Design review of a minibinder against a Hymenobacter coccineus HemS/ChuX protein

The target was a haemin-degrading HemS/ChuX domain-containing protein from Hymenobacter coccineus, or possibly one domain of it. Its site consisted of an exposed strand edge beside a hydrophobic sheet surface, bordered by charged residues.

Target sequence: MSRPQALRLGPPELLRRVPTAAIDGALRASAAQGLGIMLFVASRGCIQIHTGPAHQIVPTGPWLNVLDPDFNLHLKLEDVAESWVVQKPTADGVVTSLELFDARGRNLLLMFGQRKPGAPELAAWRTLVAAL

Starting minibinder, 74 residues: MKQTYRFTLDGTELVLEVEGNNLTVTSPDIESVLDELSEFAIDGEVFLEASDKRLRIRLVEDENDRPAIEVEVV

Binder residues 21 to 27, centred on strand 3, paired with the backbone of target G45, I47, I49 and T51. Binder helix 1 covered target M38, F40, I47 and F112, while strands 5 and 6 reached target T51, Q114 and R115. All structures and outcomes here were computed, not measured. Each design was made from and compared with the baseline, the best design up to that point.

L37D with F40L, both in helix 1, scored far below the starting baseline. Binder L37 had touched target I49, and binder F40 had covered target M38, F40 and I49. No reliable complex emerged, plausibly because burying an aspartate against this hydrophobic surface is costly.

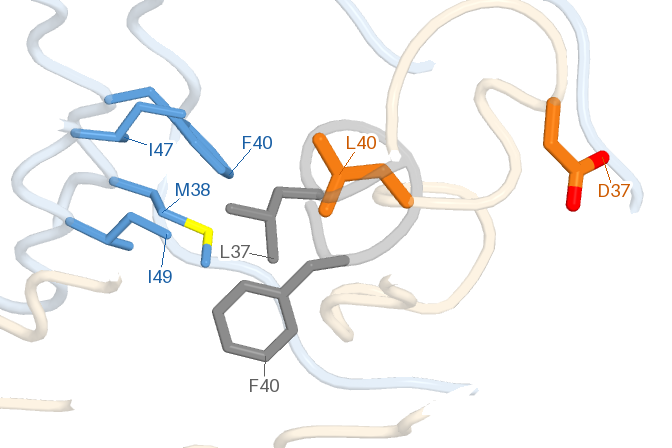
Binder F40L and L37D overlaid on the baseline pose near target M38, F40, I47 and I49, with old side chains gray, new ones orange and target residues blue. Only one of the repeated predictions is pictured each time, with dashes for its possible hydrogen bonds; a bond that most other predictions lack is treated as absent in the text.

V25L, I30R, L34F and D43N were together predicted to be neutral. Binder L25 kept the backbone bond to target I47, and F34 added target A42 and L110. Binder R30 left target G45 and C46 and approached the like charge of R106, so gains and losses may have cancelled. Binder position 43 stayed peripheral.

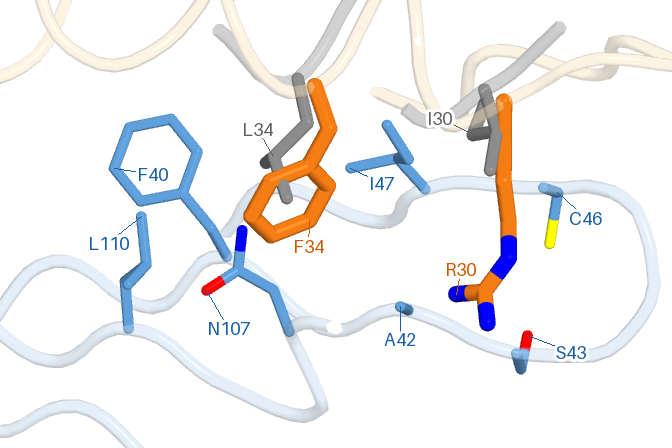
Binder L34F and I30R beside target F40, A42, I47, N107 and L110.

With L23F and L59I, the modelled interaction got much weaker. Binder F23 retained its contacts with target I49, but I59 in strand 5 no longer reached target R115, which also lost its hydrogen bond to the binder's A41 backbone. Leucine may have helped position that arginine, although the bulkier phenylalanine could also have mattered.

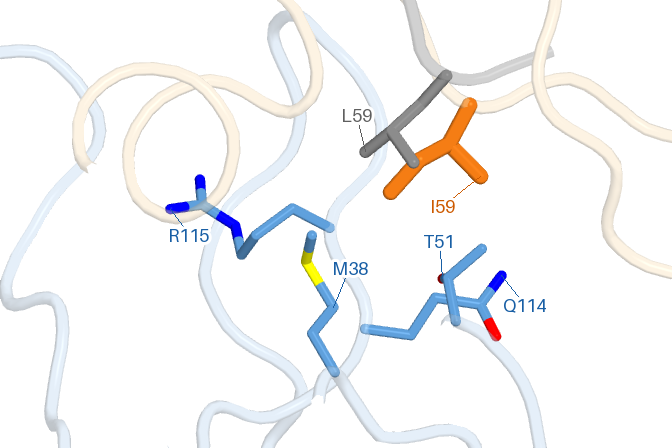
Binder L59I among target M38, T51, Q114 and R115.

The design carrying I30S, E31Q, A41Y and P67L scored about level with the baseline and was not kept. Binder Y41 extended to target M38, V95 and G113, while binder S30 and Q31 hydrogen-bonded to the target backbone. Lost contacts, including those of binder positions 59 and 67 with target T51, perhaps offset these additions.

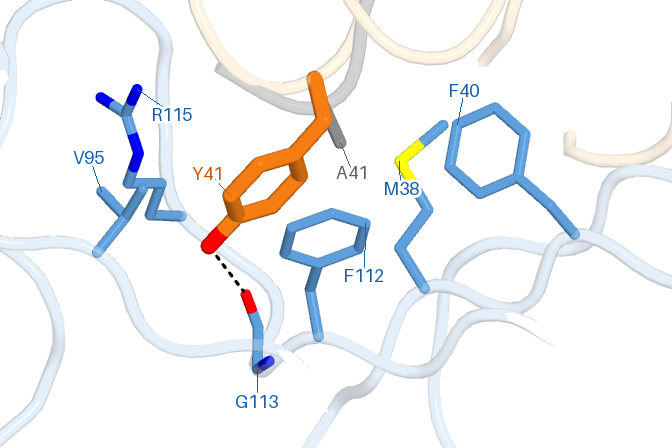
Binder A41Y with target M38, F40, V95, F112, G113 and R115.

N21D, S27Y, I30M and I42R came out far behind in the prediction, and the binder could not be placed with confidence. Binder I42 had rested against target T90, and an arginine there might have been repelled by target K88 and R115. The other mutations all lay at or near the strand pairing, leaving the cause open.

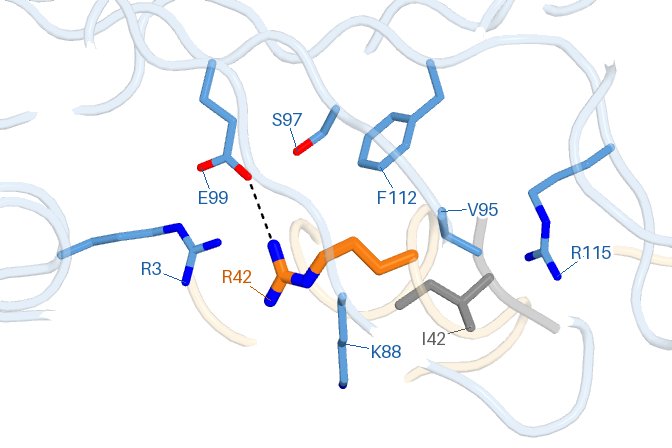
Binder I42R near target K88, V95, E99, F112 and R115.

Pairing N21D with V25M was predicted to destabilize the complex greatly. Both positions kept their backbone pairing, but binder D21 lost the side-chain hydrogen bond to the backbone of target T51 and sat near target D70. Aspartate lacks asparagine's amide donor and repels other acids, a likely explanation, though V25M was not tested separately.

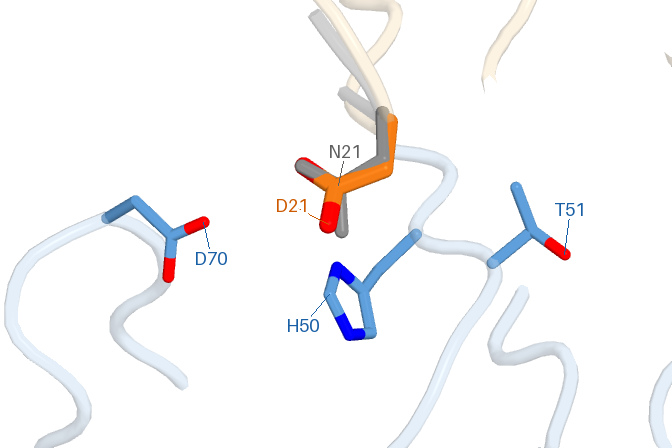
Binder N21D beside target H50, T51 and D70.

L23A, S38G, P67Q and I69T were predicted to be strongly deleterious. Binder Q67 gained a hydrogen bond to target Q114, but T69 lost target T51 and the bond from binder A41 to target R115 disappeared. Trimming hydrophobic side chains and putting glycine in the helix may also have loosened the binder's fold.

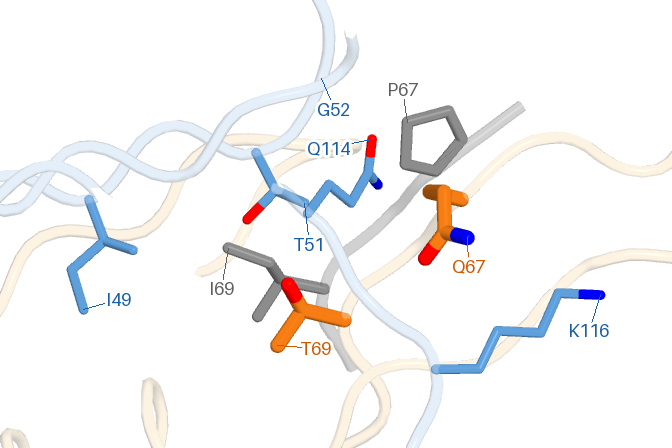
Binder P67Q and I69T near target I49, T51, Q114 and K116.

Combining N21F, F40Y, I42M and L59Q made the modelled interaction far weaker. Binder F21 could not make asparagine's side-chain bond to target T51, and binder L34 lost target F40 and N107. Binder Y40 and Q59 formed new hydrogen bonds, but these may not have repaid the cost of burying polar groups beside target M38.

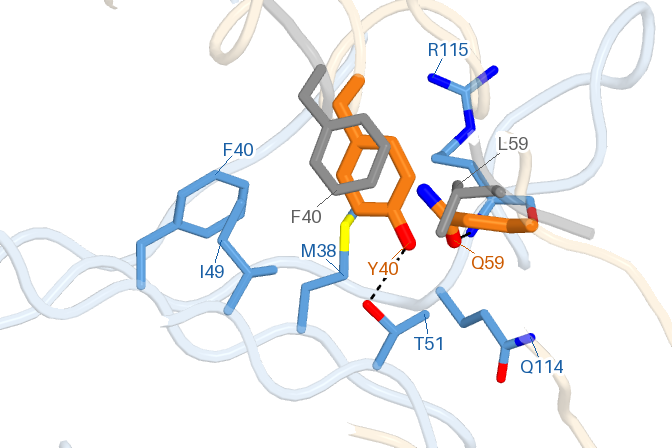
Binder L59Q and F40Y with target M38, I49, T51 and R115.

T24R with L59I scored below the baseline. Binder R24 gained a hydrogen bond to target Q48, while binder L34 lost target F40 and N107. As in the earlier L59I design, target R115 parted from both binder residue 59 and the A41 backbone, supporting the inference that leucine's shape mattered there.

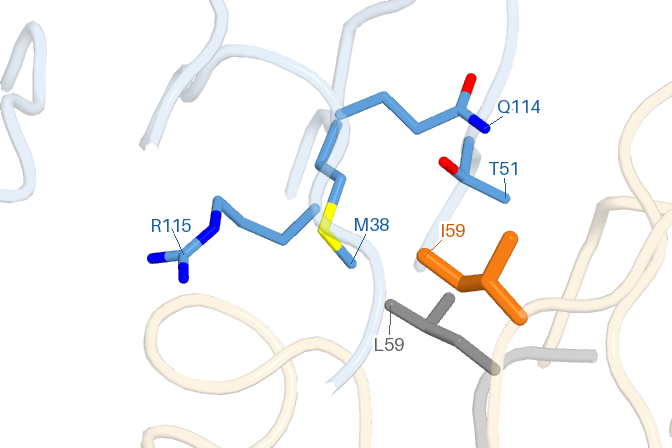
Binder L59I beside target M38, T51, Q114 and R115.

N21I and N22V fell far behind in the prediction, with no dependable binding mode. The binder's asparagines had hydrogen-bonded to target H50 and the backbones of target T51 and D70. Aliphatic side chains cannot do this, so that end of the strand probably lost its anchor.

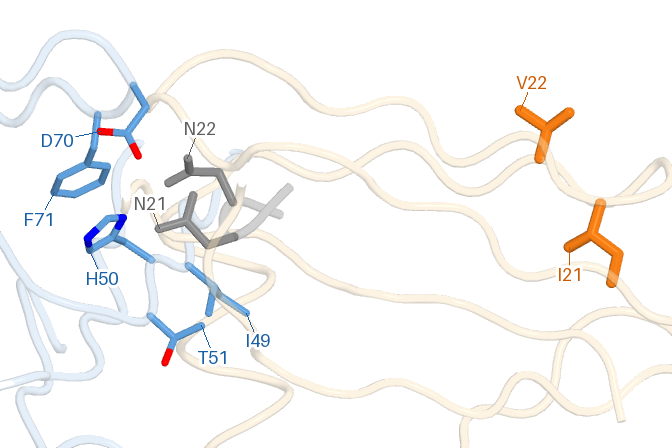
Binder N21I and N22V overlaid on the baseline pose near target H50, T51 and D70.

L23V with V25N was predicted to be highly deleterious, and the binder's placement became uncertain. These strand 3 positions had paired with target I49 and I47. Asparagine is a poorer strand former than valine, and the shorter side chain at binder position 23 may have weakened the hydrophobic support for that pairing.

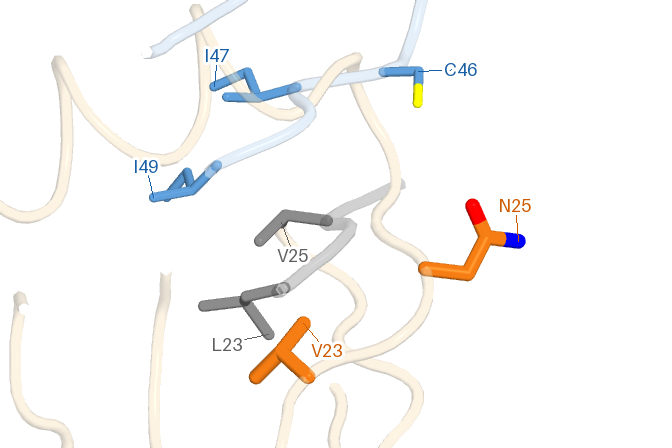
Binder L23V and V25N superimposed on the baseline pose beside target C46, I47 and I49.

T26Y with S38E scored above the baseline and replaced it. Both original residues had only grazed the target. Binder Y26 now lay against target C46, and E38 formed a salt bridge with target K88, despite the nearby negative charge of E99. Either mutation could have supplied the gain. Binder E61 also paired with target K116, but that bridge had appeared in poorer designs too.

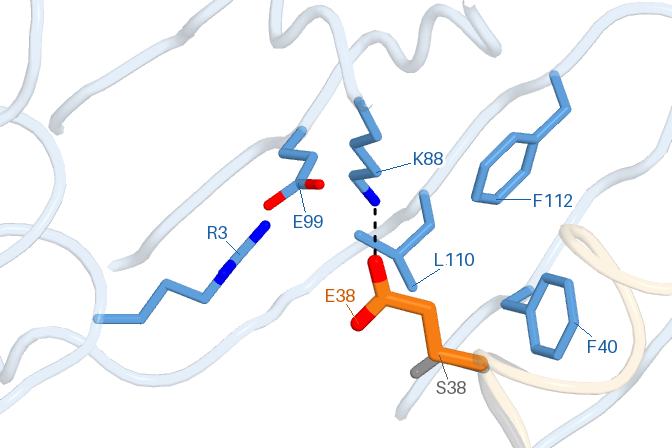
Binder S38E among target F40, K88, E99, L110 and F112.

I30V, E39Q, F40L and I42L, all in helix 1, were predicted to stabilize the complex and were carried into the baseline. Binder V30 added target A42, and binder L42 reached target K88 and V95 as well as T90. Binder L40 touched only target M38, and Q39 made no lasting contact. A better fit at the helix ends seemed plausible, though no mutation was isolated. Since F40L was tolerated here, L37D was the likelier cause of the first design's decline.

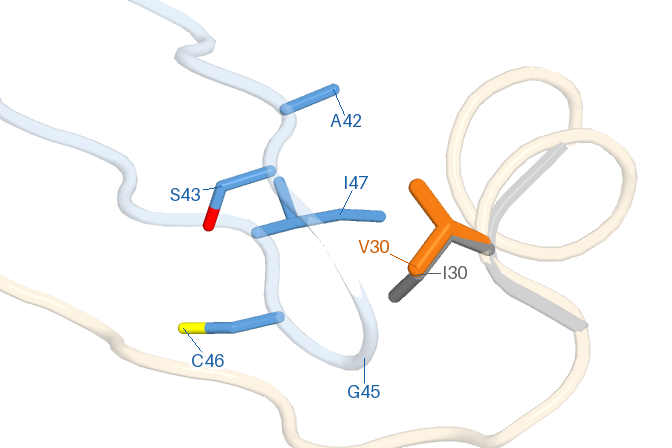
Binder I30V beside target A42, G45, C46 and I47.

L34I and L37M left the modelled interaction essentially unchanged, and the baseline stood. Binder I34 gave up target F40, and M37 gave up target I47, but each still covered the residue the other had left. The patch apparently tolerated some rearrangement of its hydrophobic cover.

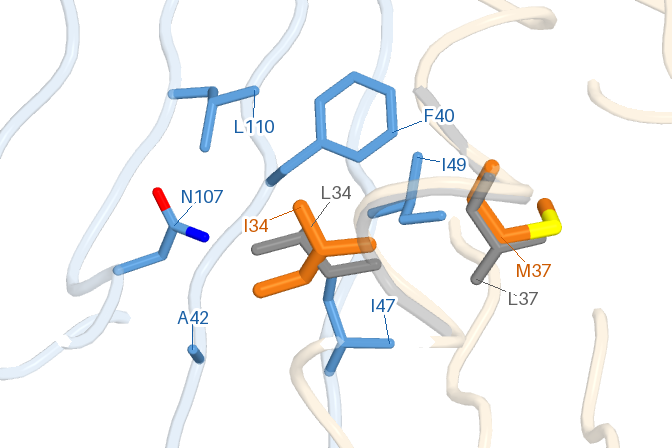
Binder L34I and L37M over target F40, I47, I49 and L110.

The combination T24V, V25R, L37F and L40F scored far below the baseline and gave no trustworthy complex. Binder V25 had paired with target I47, and L37 had fitted among target F40, I47 and I49. A charge in the strand or crowding by the aromatic rings could have been responsible, but there were no new contacts to judge by.

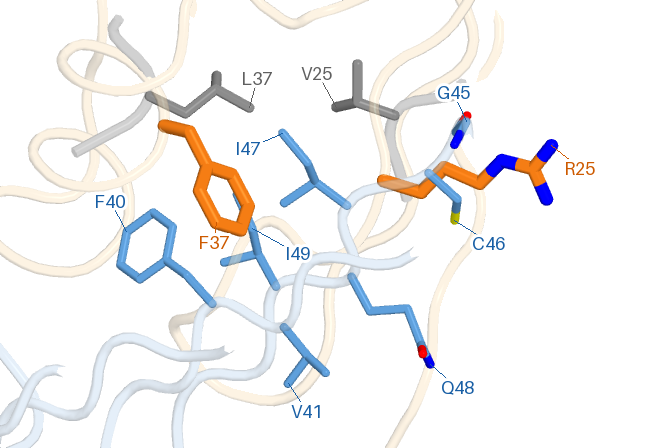
Binder L37F and V25R overlaid on the baseline pose near target F40, C46, I47 and I49.

L23H, E31D, L34F and L59A were predicted to destabilize the complex severely. Binder H23 preserved the strand pairing, but D31 lost target R106, and F34 lost target F40 and N107. Binder A59 gave up leucine's close contact with target M38, R115 and P117. L34F had earlier appeared in a neutral design, which cast more suspicion on the other mutations.

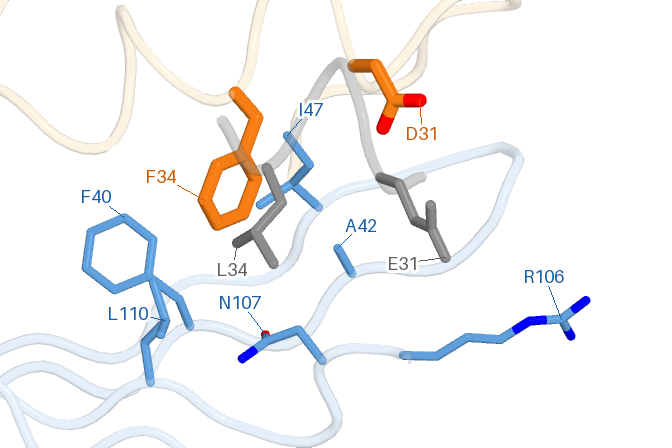
Binder L34F and E31D near target F40, I47, R106, N107 and L110.

With N21A, L37R, D43L and P67T, the design came out far behind in the prediction and had no well-defined placement. Binder position 21 lost the amide that had bonded to target T51, and position 37 introduced a charge where leucine had met target F40, I47 and I49. Both changes echoed earlier losses, though their shares could not be separated.

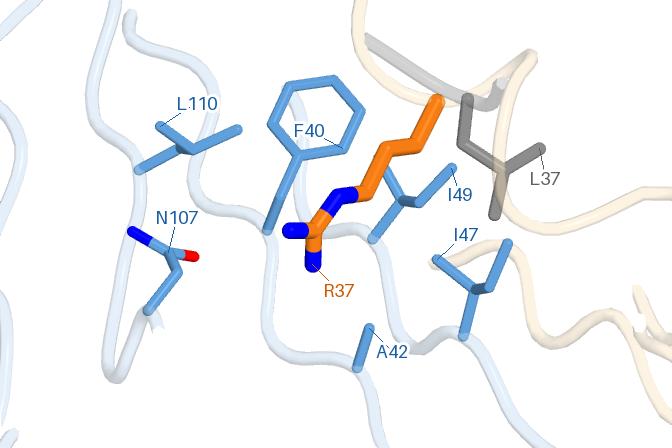
Binder L37R laid onto the baseline pose among target F40, I47, I49 and L110.

The best design overall carried T26Y, I30V, S38E, E39Q, F40L and I42L. It scored above the starting design, and its interface was predicted with confidence.

Final sequence: MKQTYRFTLDGTELVLEVEGNNLTVYSPDVESVLDELEQLALDGEVFLEASDKRLRIRLVEDENDRPAIEVEVV

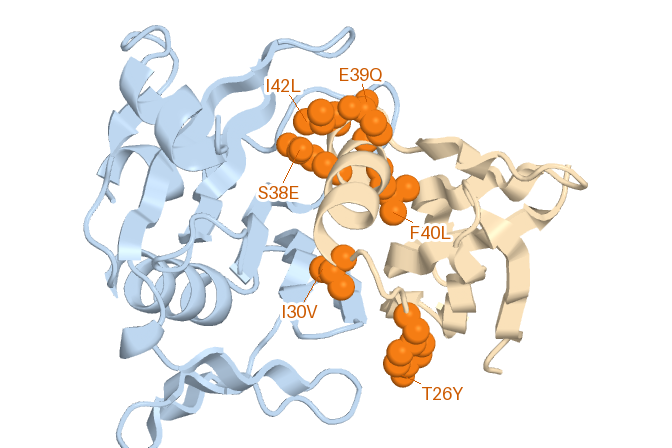
The final complex, with the target pale blue, the binder pale orange and side chains that differ from the start as orange spheres.

The predictions favored a binder whose positions 21, 23, 25 and 27 paired with the target's strand edge, with asparagines at 21 and 22 as hydrogen-bonding anchors and L23 and V25 retained. They favored medium-sized hydrophobic side chains at binder positions 30, 34, 37, 40 and 42 over the target's sheet, and leucine at 59 beside target M38 and R115. Binder E38 facing target K88 and binder Y26 against target C46 were favored as a pair. Although mutations always came in groups, the predictions argued against a charge at binder position 37, a polar or charged residue at 25, replacing the anchoring asparagines, and any change that broke the hydrogen bond between the binder's A41 backbone and target R115.